Student: The target is the response regulatory protein Rrp-1 from an unclassified Marinomonas.

Target sequence: MKNNQKVLIIDDDKNSLQILGNFLRDEFEISCAQTGIQGIRKAELYQPDLILLDLLMPYMSGLDTLSQLKKISATKHIPILILYSDTYRKEAYLAIEKGAYDCIRKPFDYLVIETRVKNALNPPAKFNIEESKITIP

Starting minibinder: SISEILANMTEEERREMIRKLKRILRGQIELLMQQIKEGSPPEDIEETIIIIIDLIRQLIAVLSQ

Tutor: All structures and outcomes here are predictions from computer-generated complexes, not measurements.

Student: Does changing the binder's glutamate 47 to lysine and glutamine 58 to histidine make the association less stable?

Tutor: Yes, it is predicted to become less stable. Originally, Glu47 hydrogen-bonds to target Asn15, and Gln58 to target Asp109 and the backbone of Tyr110 and Leu111. The variant has no reliable placement, so its contacts are unknown, and neither replacement can be singled out.

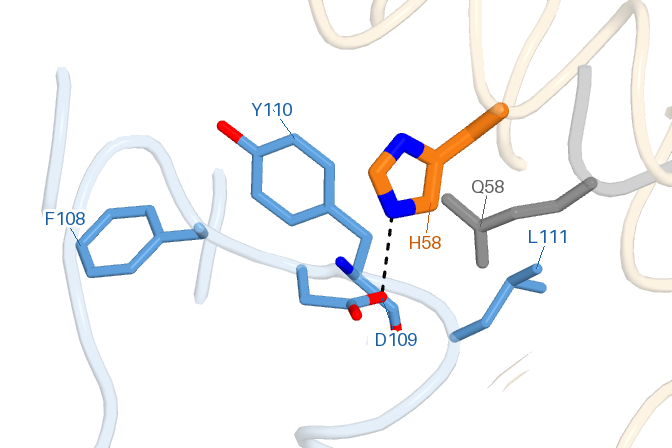
Glutamine 58 to histidine near target residues Phe108 to Leu111, with the old side chain gray, the new one orange and the target blue. In every panel, a dashed line is a polar contact in that particular model; the text counts only contacts that most of the models share.

Student: Are isoleucine 24 to valine and glutamate 47 to lysine together expected to increase affinity?

Tutor: Yes, a large increase is expected. Ile24 touched target Asn22, Phe23 and Tyr110; Val24 sits against Ile19, Asn22 and Phe23. Lys47 makes no lasting contact, but removes a negative charge near target Asp13. The binder's Leu6 also gains contact with target Leu111, and its Arg23 hydrogen-bonds to Asn22. Better fit and less repulsion could both contribute. This design becomes the current lead, carrying both replacements forward.

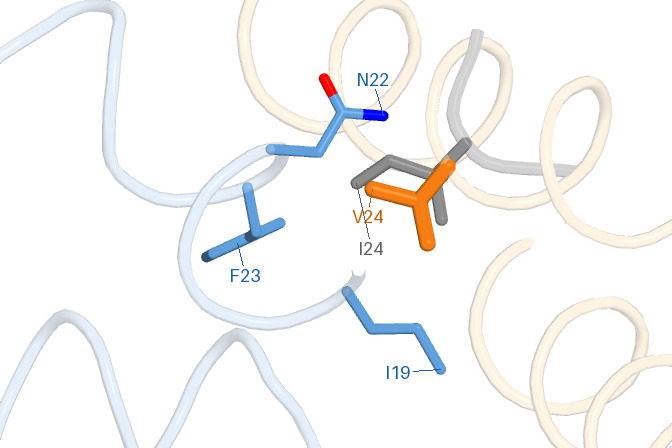
Isoleucine 24 to valine beside target Ile19, Asn22 and Phe23, with the old binder laid onto the new pose.

Student: With leucine 6 to alanine, how would the binder fare?

Tutor: Likely worse than the current lead. Leu6, in the first helix, rests against target Leu111, which alanine scarcely reaches. That probably costs hydrophobic contact.

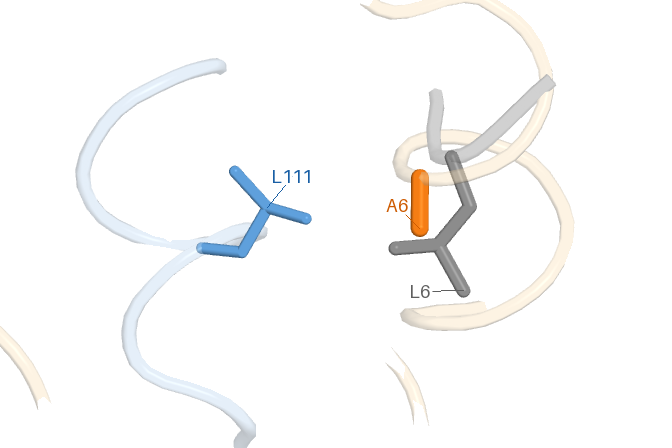
Leucine 6 to alanine beside target Leu111.

Student: What is the verdict on arginine 57 to glutamate?

Tutor: Detrimental, as modelled. Arg57, in the third helix, forms a salt bridge with target Asp109, while glutamate finds no regular partner. This acidic spot appears to favor a positive charge.

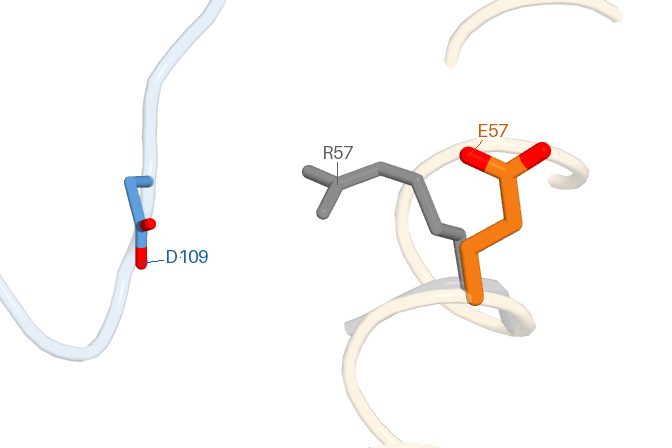
Arginine 57 to glutamate near target Asp109.

Student: Does combining leucine 6 to alanine with arginine 19 to alanine destabilize the association?

Tutor: Yes, the computed association is far less stable. Ala6 again only grazes target Leu111, and Ala19 gives up the arginine's salt bridge with target Asp26. The drop exceeds that for Ala6 alone, suggesting the bridge matters.

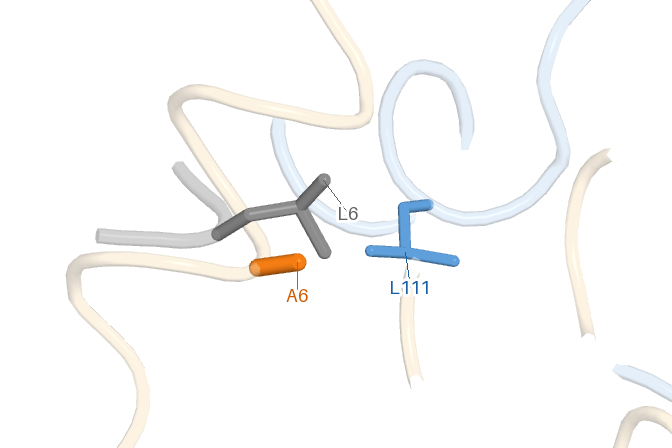
Leucine 6 to alanine, from the paired replacement, beside target Leu111.

Student: Is leucine 6 to threonine expected to raise affinity?

Tutor: No, a decrease is expected. Threonine is shorter and more polar than leucine and, like alanine, hardly meets target Leu111, presumably leaving it less covered.

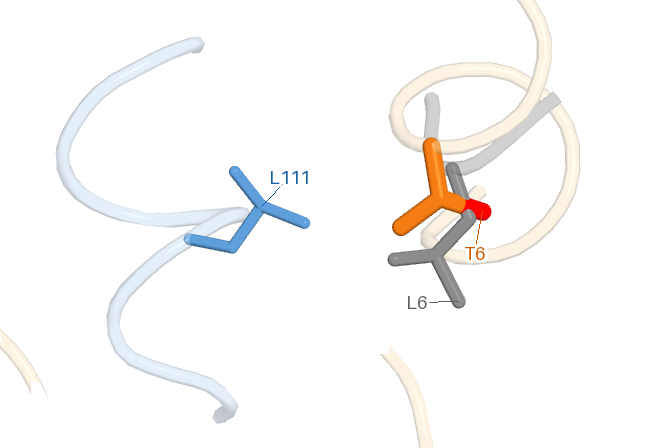
Leucine 6 to threonine beside target Leu111.

Student: How would a binder with serine 64 to asparagine compare?

Tutor: Its predicted binding is on par with the current lead, which stays. Neither side chain, at the end of the third helix, consistently engages the target.

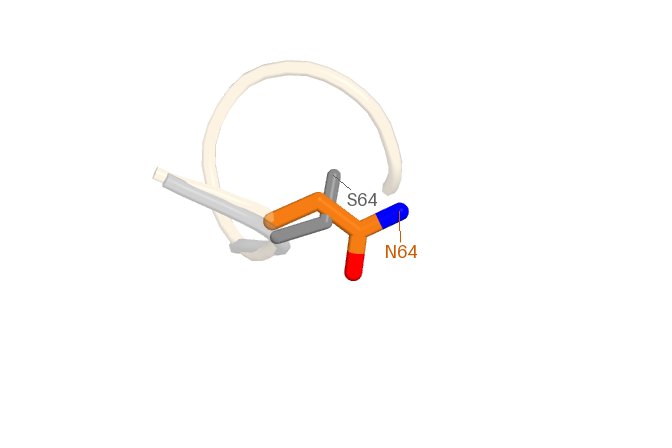
Serine 64 to asparagine, with no target residue close enough to draw.

Student: And the verdict on isoleucine 2 to methionine with methionine 17 to tryptophan?

Tutor: Strongly detrimental in the prediction. Met2 keeps isoleucine's contacts with target Asp109 and Leu111 but loses Val112. Trp17 retains target Phe23 and Leu111 and adds Tyr110 and Glu114, yet the binder's Lys20 loses its salt bridge with target Glu27. The bulky ring may crowd this region, though this step cannot separate the replacements.

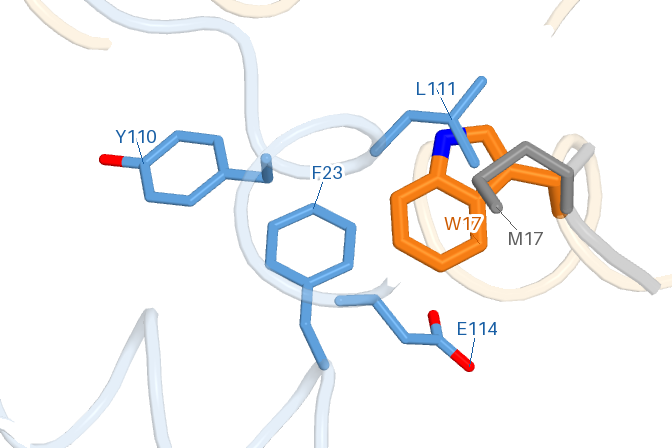
Methionine 17 to tryptophan among target Phe23, Tyr110, Leu111 and Glu114.

Student: Do isoleucine 5 to tyrosine and valine 24 to glutamate make the complex less stable?

Tutor: Yes, much less stable by prediction. In the current lead, Ile5 lies against target Leu111, Val112 and Thr115, and Val24 against Ile19, Asn22 and Phe23. The variant settles into no dependable arrangement. A large ring at the first site or a charge at the largely hydrophobic second could be responsible.

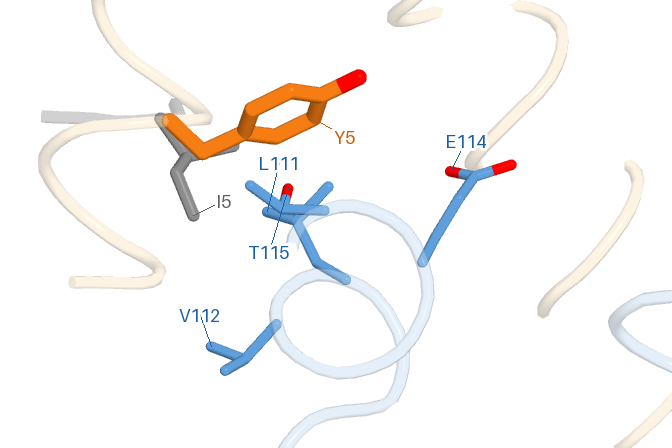
Isoleucine 5 to tyrosine near target Leu111, Val112 and Thr115, with the variant laid onto the earlier design's pose.

Student: Should we expect higher affinity from methionine 17 to aspartate?

Tutor: No, a large decrease is expected. Met17, in the second helix, spans target Phe23 and Leu111, whereas aspartate touches only Leu111. A short, charged side chain probably suits this greasy surface poorly.

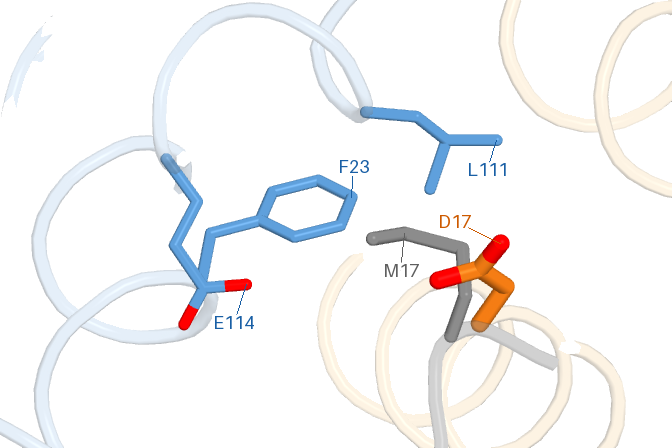
Methionine 17 to aspartate near target Phe23, Leu111 and Glu114.

Student: Were the binder to carry valine 24 to leucine and glutamine 28 to histidine, how would it do?

Tutor: Likely far worse than the current lead. Val24 and Gln28 both touch target Ile19, and Gln28 hydrogen-bonds to target Asn15. Bulkier residues may not fit here, but the variant's position on the target is too uncertain to tell, or to blame either one.

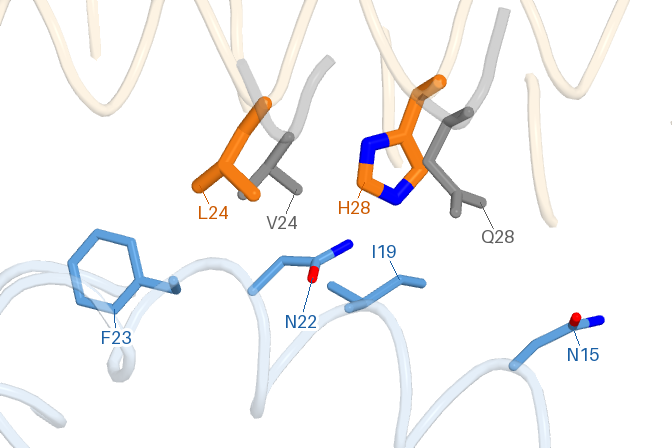
Valine 24 to leucine and glutamine 28 to histidine near target Asn15, Ile19, Asn22 and Phe23.

Student: What is the verdict on isoleucine 5 to leucine plus lysine 20 to methionine?

Tutor: The computed effect is very detrimental. Leu5 keeps target Leu111 and Val112 but loses Thr115. Met20 still touches target Phe23 but cannot make lysine's salt bridges with Glu27 and Glu114, and the binder's Arg57 loses its bridge to Asp109. Lost charge pairing is a plausible cause, although Leu5 may contribute.

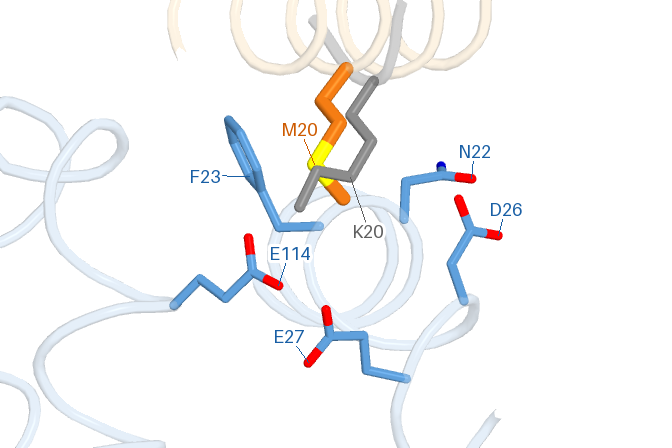
Lysine 20 to methionine near target Phe23, Glu27 and Glu114.

Student: Does leucine 6 to isoleucine weaken the association?

Tutor: Yes, it is predicted to be far less stable. Isoleucine still meets target Leu111, though the binder's Ile5 loses Thr115. The contacts hardly explain so large a drop. Since alanine and threonine also fall short, leucine's particular shape may matter.

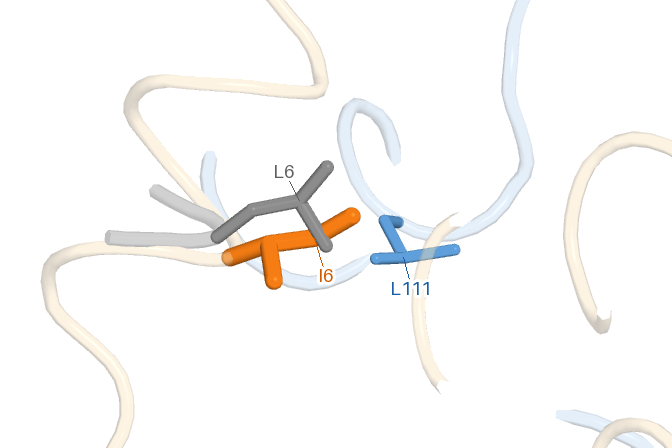
Leucine 6 to isoleucine beside target Leu111.

Student: Is leucine 31 to tyrosine expected to increase affinity?

Tutor: No, essentially no change is expected. Leu31 only brushes target Asn15, while tyrosine hydrogen-bonds to it and rests against Gln18. Losses elsewhere, including binder Leu6's contact with target Leu111, may offset that gain. The current lead stays.

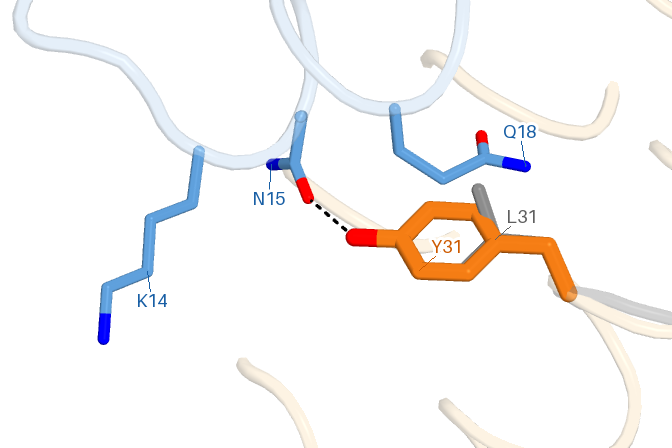
Leucine 31 to tyrosine near target Lys14, Asn15 and Gln18, with the old binder laid onto the new pose.

Student: How would the binder fare with leucine 55 to valine?

Tutor: Likely worse than the current lead. Both side chains touch target Tyr110, but the shorter valine may cover the ring less well. The binder's Arg23 also loses a hydrogen bond to target Asn22.

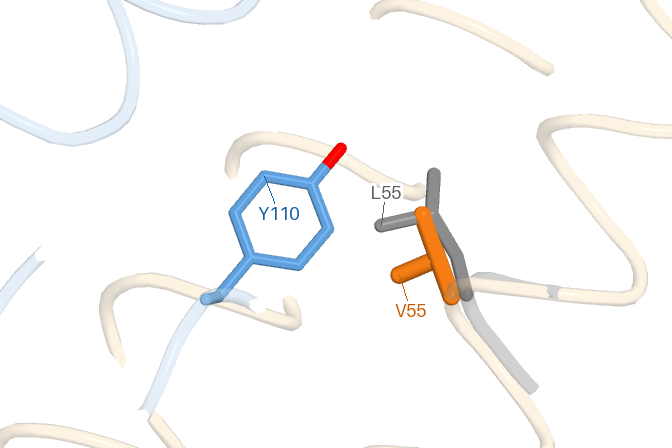
Leucine 55 to valine beside target Tyr110.

Student: What is the verdict on isoleucine 2 to valine?

Tutor: Beneficial, as modelled, and this becomes the current lead. Valine keeps isoleucine's contacts with target Asp109 and Leu111 and drops Val112. The contacts don't account for the gain.

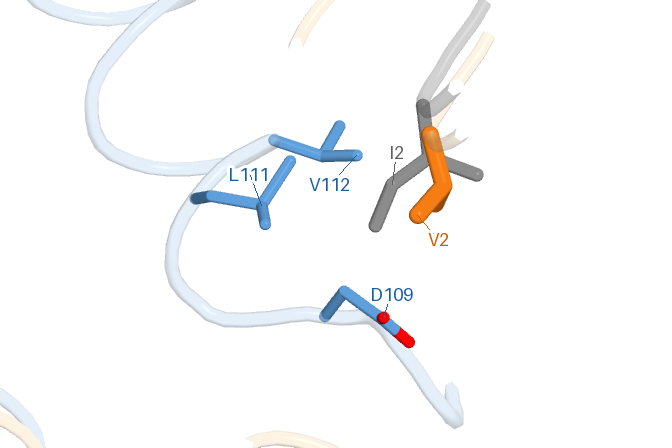
Isoleucine 2 to valine near target Asp109, Leu111 and Val112.

Student: Which design is best overall?

Tutor: The one carrying isoleucine 2 to valine, isoleucine 24 to valine and glutamate 47 to lysine. It is predicted to bind far better than the start, with a confidently modelled interface.

Final sequence: SVSEILANMTEEERREMIRKLKRVLRGQIELLMQQIKEGSPPEDIEKTIIIIIDLIRQLIAVLSQ

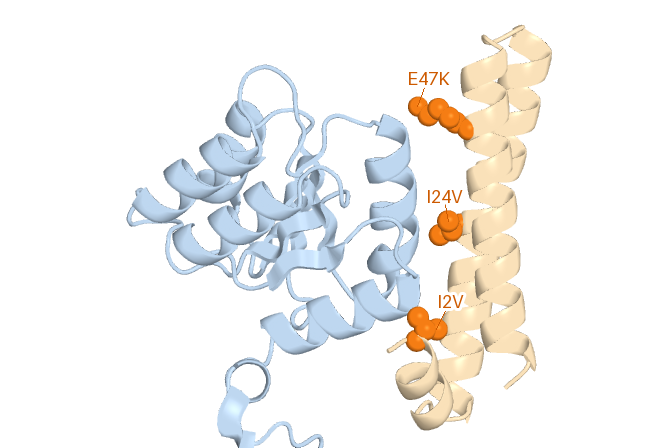
The whole final complex, with the target pale blue, the binder pale orange and side chains that differ from the start as orange spheres.

Student: So what does this target want from a binder?

Tutor: The predictions favor well-fitted aliphatic side chains over its hydrophobic surface. The binder's Val2, Ile5, Leu6 and Met17 gather around target Leu111, Val24 meets Ile19 and Phe23, and Leu55 meets Tyr110.

They also favor positive partners for the target's acidic residues: Arg19 and Arg23 for Asp26, Lys20 for Glu27 and Glu114, and Arg57 for Asp109. The binder's Gln28 and Gln58 add hydrogen bonds, while positions 31 and 64 tolerate the replacements tried.

They argue against replacing Leu6, shortening Leu55, or putting an acid at binder position 17 or 57. Extra bulk at 5, 17, 24 or 28, an acid at 24 or 47, and losing the charge of Lys20 also look unfavorable, though that evidence comes only from paired replacements.